# Edits to a minibinder against GpW

The target was the bacterial protein GpW.

Target sequence: MAGITLEQAEARLATYLEAEAKVLSGQSYEIDGRALKRANLAEIQAGINIWNQRVKDLSAKASGRSRSANVSPGW

Starting binder sequence: SAGARAAAVREARASMAQEARAVFRSLIEYLERSGLPPEEYLRRLDAELERLRRKYAGYPELAPTMEKVARITREALREALRRRNQ

Both the complexes and the binding outcomes described here were predicted by modeling, and neither was measured.

Variant 1. Editing the binder with Phe24→Trp/Arg25→Asn had a strongly negative predicted effect. In the first helix, Phe24 had rested against target Ala21 and Leu24, while Arg25 only grazed the target. No reliable complex emerged, possibly because the larger ring did not fit that nonpolar patch. The starting design remained the running best.

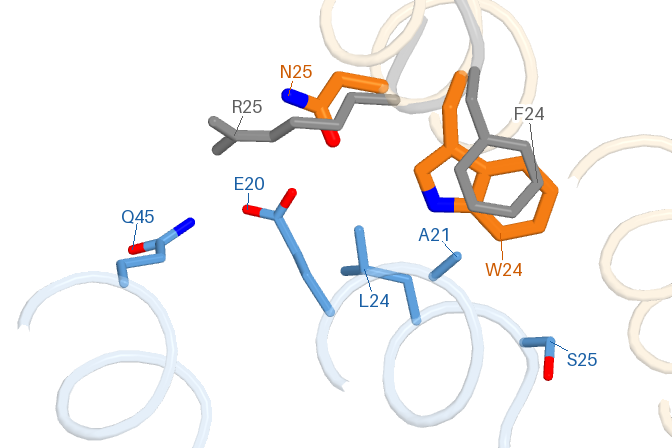
Phe24→Trp/Arg25→Asn overlaid on the earlier pose near target Glu20, Ala21, Leu24, Ser25 and Gln45, with old side chains gray, new ones orange and target residues blue. Here and below, any dashes link polar atoms that lie close in one sampled model; some don't hold up in repeat predictions, and the text doesn't count them.

Variant 2. Predicted affinity was higher with Ala14→Ser/Thr73→Gln, which became the running best. Neither original residue had a steady target contact. Ser14, in the first helix, lay against target Trp75 and hydrogen-bonded to its backbone, while Gln73, in the third, stayed clear. The binder shifted, bringing its Ala17 onto Trp75 and breaking its Glu32 salt bridge to target Arg38.

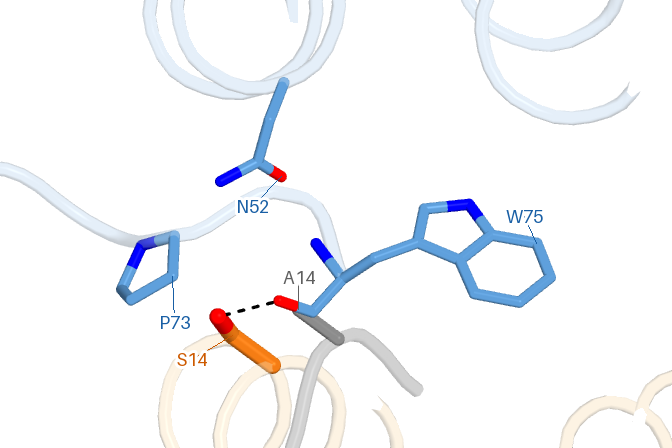
Ala14→Ser with target Asn52, Pro73 and Trp75.

Variant 3. Gly3→Val/Ser14→Ala left predicted affinity about the same and was not kept. Position 14 lost its hold on target Trp75, and Val3 just reached target Ser63. Binder Arg13 met target Pro73 and the Glu32 salt bridge returned, so either the serine's hydrogen bond mattered little or these contacts made up for it.

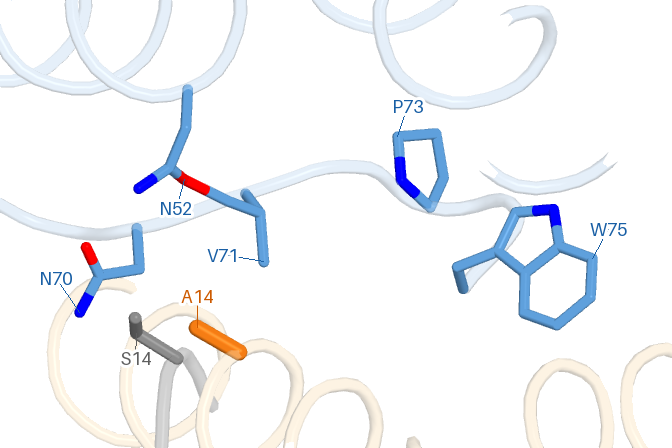
Ser14→Ala with target Asn52, Pro73 and Trp75 among the residues drawn.

Variant 4. Arg21→Ser/Ala76→Ser was predicted to be harmful and was dropped. Arg21, in the first helix, had lain against target Leu17 and Ile48 and formed a salt bridge with target Glu20. Serine kept only a hydrogen bond to Glu20. Ser76, in the third helix, added a hydrogen bond to the backbone of target Ala21, and the pose moved. The new polar contacts apparently could not replace arginine's reach and charge.

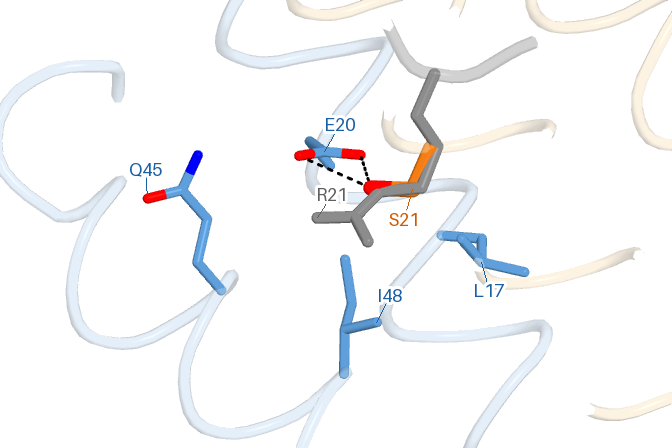
Arg21→Ser with target Leu17, Glu20, Gln45 and Ile48.

Variant 5. With Glu11→Tyr/Glu79→Gln, predicted affinity was lower, and the running best stood. Tyr11 lost the contact that glutamate had made with target Pro73. Gln79 still touched target Gln27, but binder Arg83 no longer did. Either loss, or the removal of two negative charges, may have contributed.

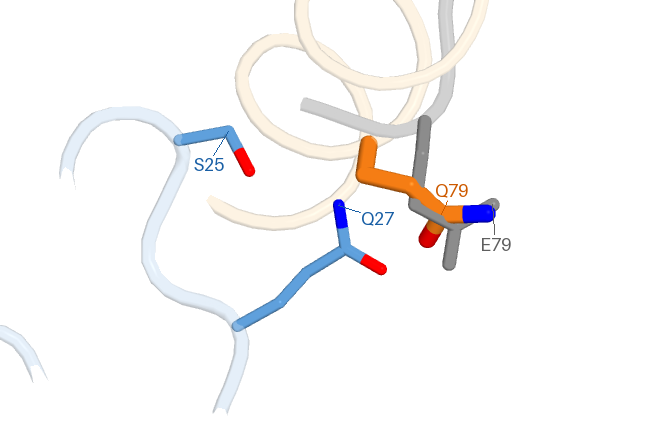
Glu79→Gln with target Ser25 and Gln27.

Variant 6. The predicted effect of Ser14→Phe/Arg21→Asp was strongly negative, and both edits were discarded. No dependable pose was found. The pair removed the hydroxyl that bonded to target Trp75 and replaced the positive partner of target Glu20 with a short acid, which would be expected to repel it.

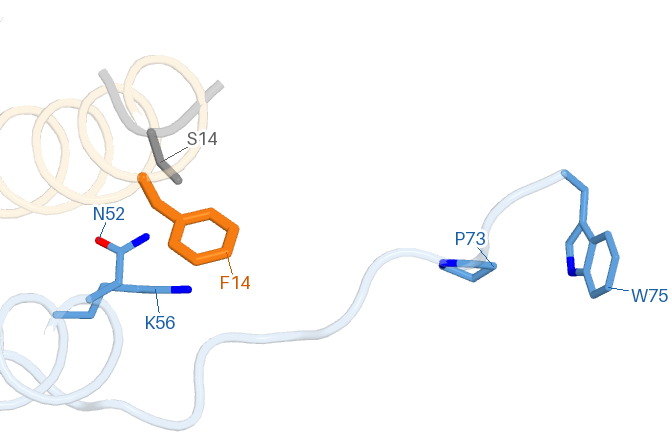
Ser14→Phe with target Asn52, Lys56, Pro73 and Trp75.

Variant 7. Arg10→Gln/Phe24→Arg lowered predicted affinity sharply and was rejected. Arg10 had touched target Ser72, and Phe24 had covered target Ala21 and Leu24. The binder could not be placed with confidence. A charged group probably suited that nonpolar patch poorly, although the two edits were not separated.

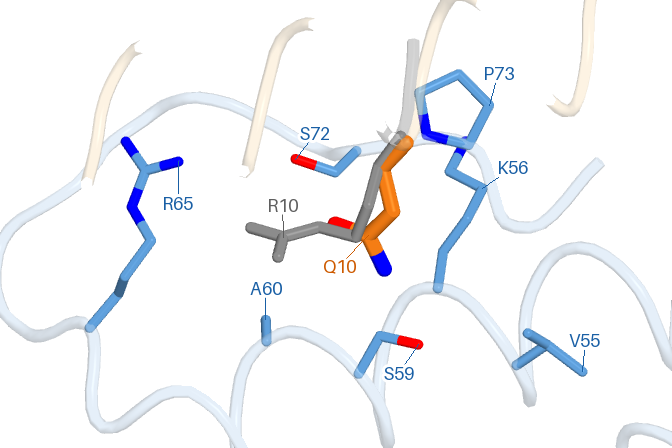
Arg10→Gln overlaid on the earlier pose, with target residues including Lys56, Ser59, Ala60 and Ser72.

Variant 8. Val23→Ile/Pro38→Asp was predicted to be helpful and became the running best. Neither position, in the first and second helices respectively, had a steady target contact before or after. Binder Arg25 no longer sat close to the like-charged target Arg38, which may have eased repulsion, but direct contacts did not explain the gain.

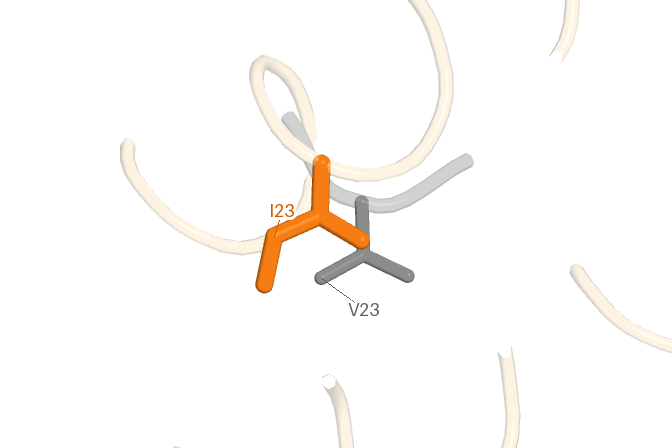
Val23→Ile, with no target residue near enough to be drawn.

Variant 9. Predicted affinity fell steeply with Ala76→Val/Glu79→Arg/Arg83→Trp, so the running best was retained. Along the third helix, Ala76 had met target Ala21, Glu79 had met target Gln27, and Arg83 had hydrogen-bonded to the backbone of target Gly26. The variant gave no credible complex, and no single edit could be blamed.

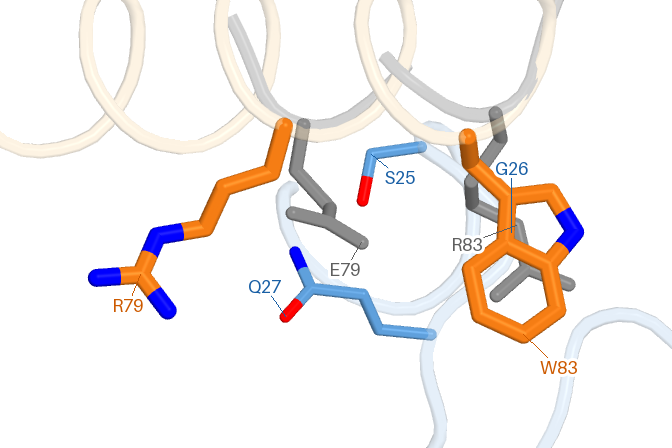
Arg83→Trp/Glu79→Arg overlaid on the earlier pose near target Ser25, Gly26 and Gln27.

Variant 10. Ile72→Lys/Ala76→Met was predicted to be very harmful and was set aside. Ile72 had packed against target Glu18, and Ala76 against target Ala21. Although lysine could in principle pair with Glu18, no reliable pose resulted. Two long, flexible side chains may have disturbed the fit of the third helix.

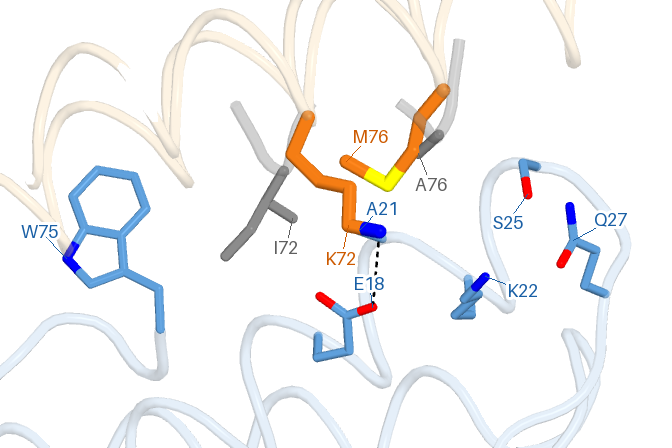
Ala76→Met/Ile72→Lys with target residues including Glu18, Ala21, Lys22 and Gln27.

Variant 11. For Tyr30→Leu/Ala76→Gly the predicted effect was positive, and both edits entered the running best. Position 30, in the first helix, had no steady target contact with either residue. Gly76 gave up the contact with target Ala21 and only brushed target Ser25 and Gln27. The contacts offered no clear reason for the improvement.

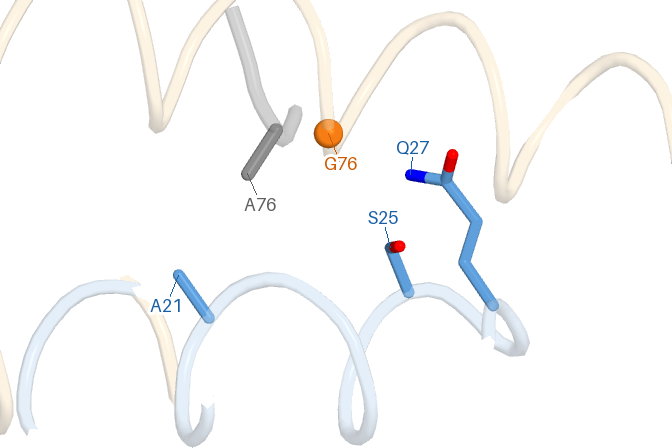
Ala76→Gly with target Ala21, Ser25 and Gln27.

Variant 12. Ala2→Gly/Arg21→Lys gave much lower predicted affinity and was not adopted. Ala2 had made no steady contact, whereas Arg21 had engaged target Leu17, Glu20 and Ile48. Lysine preserved the charge, yet no trustworthy pose was obtained. This suggested that arginine's length and flat, multiply hydrogen-bonding tip also mattered.

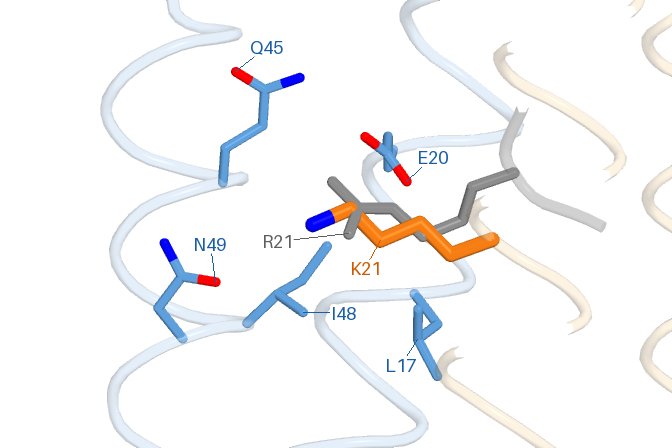
Arg21→Lys with target Leu17, Glu20, Gln45, Ile48 and Asn49.

Variant 13. A large negative effect was predicted for Phe24→Leu/Arg25→Lys/Ile72→Ala, which was discarded. The edits shrank the side chain covering target Ala21 and Leu24 and the one against target Glu18, while Arg25 had scarcely reached target Gln45. The complex could not be modeled reliably, plausibly because both contacting helices lost nonpolar surface.

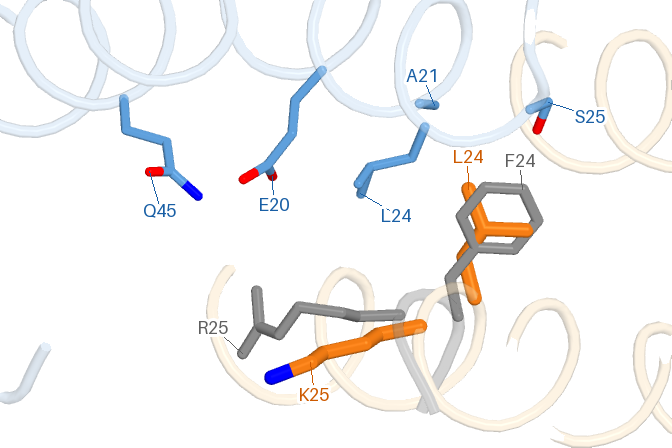
Phe24→Leu/Arg25→Lys with target Glu20, Ala21, Leu24, Ser25 and Gln45.

Variant 14. Arg13→Ala/Arg21→His was predicted to be highly harmful, leaving the running best unchanged. Arg13 had only skimmed target Glu10, so the absence of a dependable pose more likely reflected position 21. Histidine, shorter and mostly uncharged, would struggle to span target Leu17 and Ile48 while pairing with Glu20.

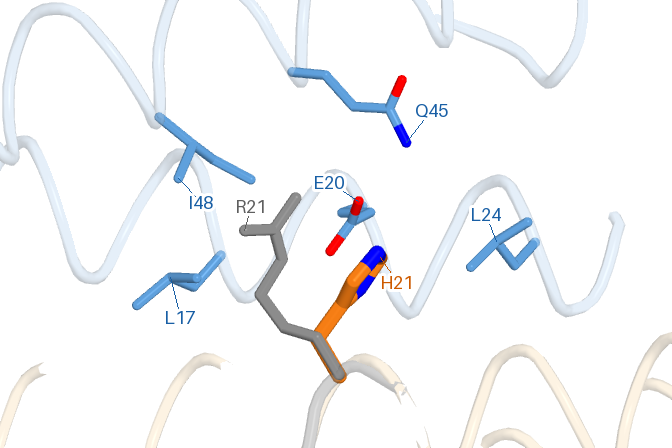
Arg21→His overlaid on the earlier pose near target Leu17, Glu20, Leu24, Gln45 and Ile48.

Variant 15. With Arg21→Leu/Arg83→Val, predicted affinity was far lower, and neither edit was kept. No convincing complex formed. Leucine offered nonpolar surface for target Leu17 and Ile48 but no charge for Glu20, and valine's side chain could not reproduce the hydrogen bond to target Gly26.

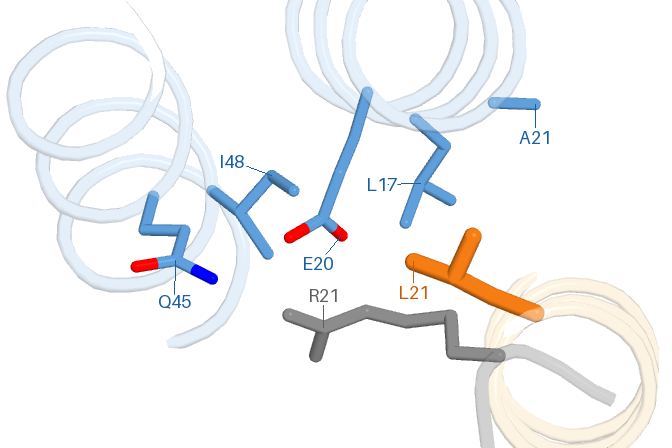
Arg21→Leu with target Leu17, Glu20, Ala21, Gln45 and Ile48.

Variant 16. Ala17→Ile/Gly35→Asp/Gly76→Ala raised predicted affinity and became the running best. Binder position 17, previously without a steady contact, now packed against target Leu17. The restored Ala76 met target Ala21 and made a backbone hydrogen bond to Gln27, while Asp35, in a loop, stayed clear. In the shifted pose, binder Arg10 gained contacts with target Lys56 and Ala60, and binder Glu11 formed a salt bridge with Lys56, although Arg83 loosened from target Gly26. The added packing and charge pairing probably helped, but no edit was isolated.

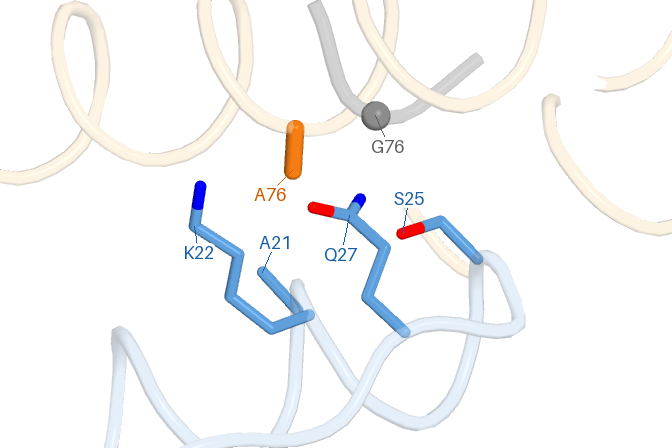
Gly76→Ala with target Ala21, Lys22, Ser25 and Gln27.

Variant 17. Arg10→Thr/Glu75→Ile/Ala76→Val was predicted to be neutral and was not carried forward. Thr10 kept target Lys56 but lost Ser59 and Ala60. Ile75 removed a like-charge approach to target Glu18, and Val76 added contact with target Lys22, while binder Phe24 slipped off target Leu24. Gains and losses may have canceled. Valine was tolerated at position 76 here, so it need not have caused the result of variant 9.

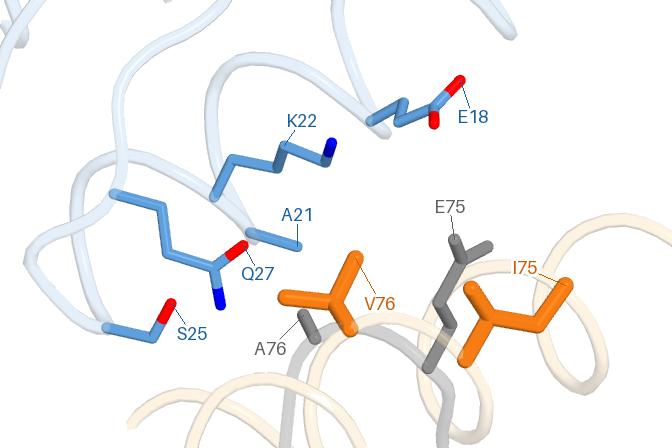
Ala76→Val/Glu75→Ile with target Glu18, Ala21, Lys22, Ser25 and Gln27.

Variant 18. Predicted affinity was essentially unchanged by Arg10→Ser/Lys68→Trp/Ala76→His, and the running best stayed. Lys68, in the third helix, had touched only target Ala14, whereas Trp68 also reached target Leu17, Pro73 and Trp75. His76 hydrogen-bonded to target Glu18 and Gln27. However, Ser10 kept only faint contact with target Lys56 and Ser59, and binder Ile28 left target Ser25, perhaps offsetting the additions.

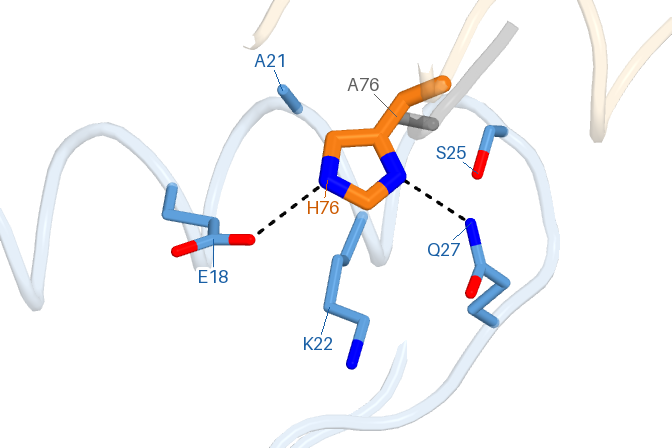
Ala76→His with target Glu18, Ala21, Lys22, Ser25 and Gln27.

Variant 19. The predicted effect of Arg21→Thr/Arg83→Leu was strongly negative, and the pair was rejected. Thr21 touched target Glu20 but lost the salt bridge and the contacts with target Leu17 and Ile48. Leu83 settled against target Gly26, which arginine had by then only grazed. Binder Ile28 lost its contact with target Ser25, and Ala76 its hydrogen bond to target Gln27. The loss of Arg21 was the likeliest cause.

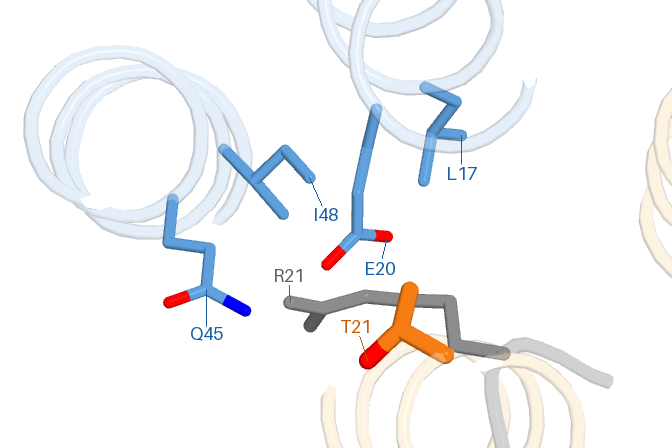
Arg21→Thr with target Leu17, Glu20, Gln45 and Ile48.

Variant 16 was the best design overall, with a confidently modeled interface and much higher predicted affinity than the start. It carried Ala14→Ser/Ala17→Ile/Val23→Ile/Tyr30→Leu/Gly35→Asp/Pro38→Asp/Thr73→Gln, with position 76 back at alanine.

Final binder sequence: SAGARAAAVREARSSMIQEARAIFRSLIELLERSDLPDEEYLRRLDAELERLRRKYAGYPELAPTMEKVARIQREALREALRRRNQ

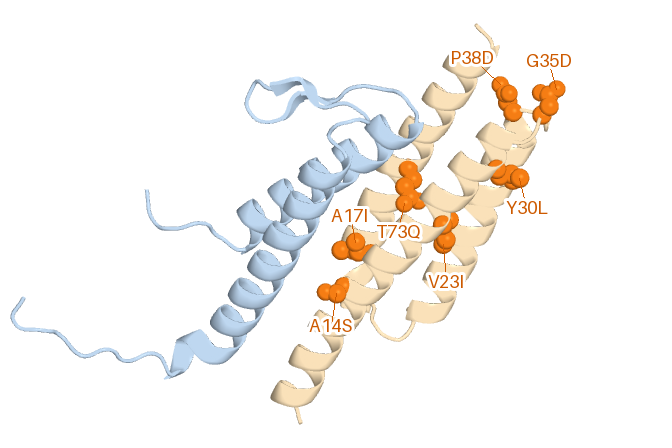
The whole final complex, with the target pale blue, the binder pale orange and side chains that differ from the start as orange spheres.

The predictions favored a binder that laid its first and third helices against the target surface running from Ala14 to Gln27. They most consistently favored arginine at binder position 21, long enough to pack against target Leu17 and Ile48 and charged to pair with Glu20. They also favored phenylalanine at 24, over target Ala21 and Leu24, and isoleucine at 72, against target Glu18. Every variant that replaced one of these three had lower predicted affinity, though each also carried other edits.

Around this core, the best model had a nonpolar binder Ile17 on target Leu17, a small polar Ser14 now hydrogen-bonded to target Asn52, and an acidic Glu11 paired with target Lys56. Binder Ile28 and Glu79 rested on target Ser25 and Gln27, respectively. Binder positions 10, 68 and 76 appeared more tolerant, but the extra contacts from larger residues at 68 and 76 brought no net predicted gain in the combinations tried. The predictions argued against shortening, neutralizing or reversing the charge of Arg21, or even exchanging it for lysine, against resizing or charging Phe24, and against making Ile72 small or charged.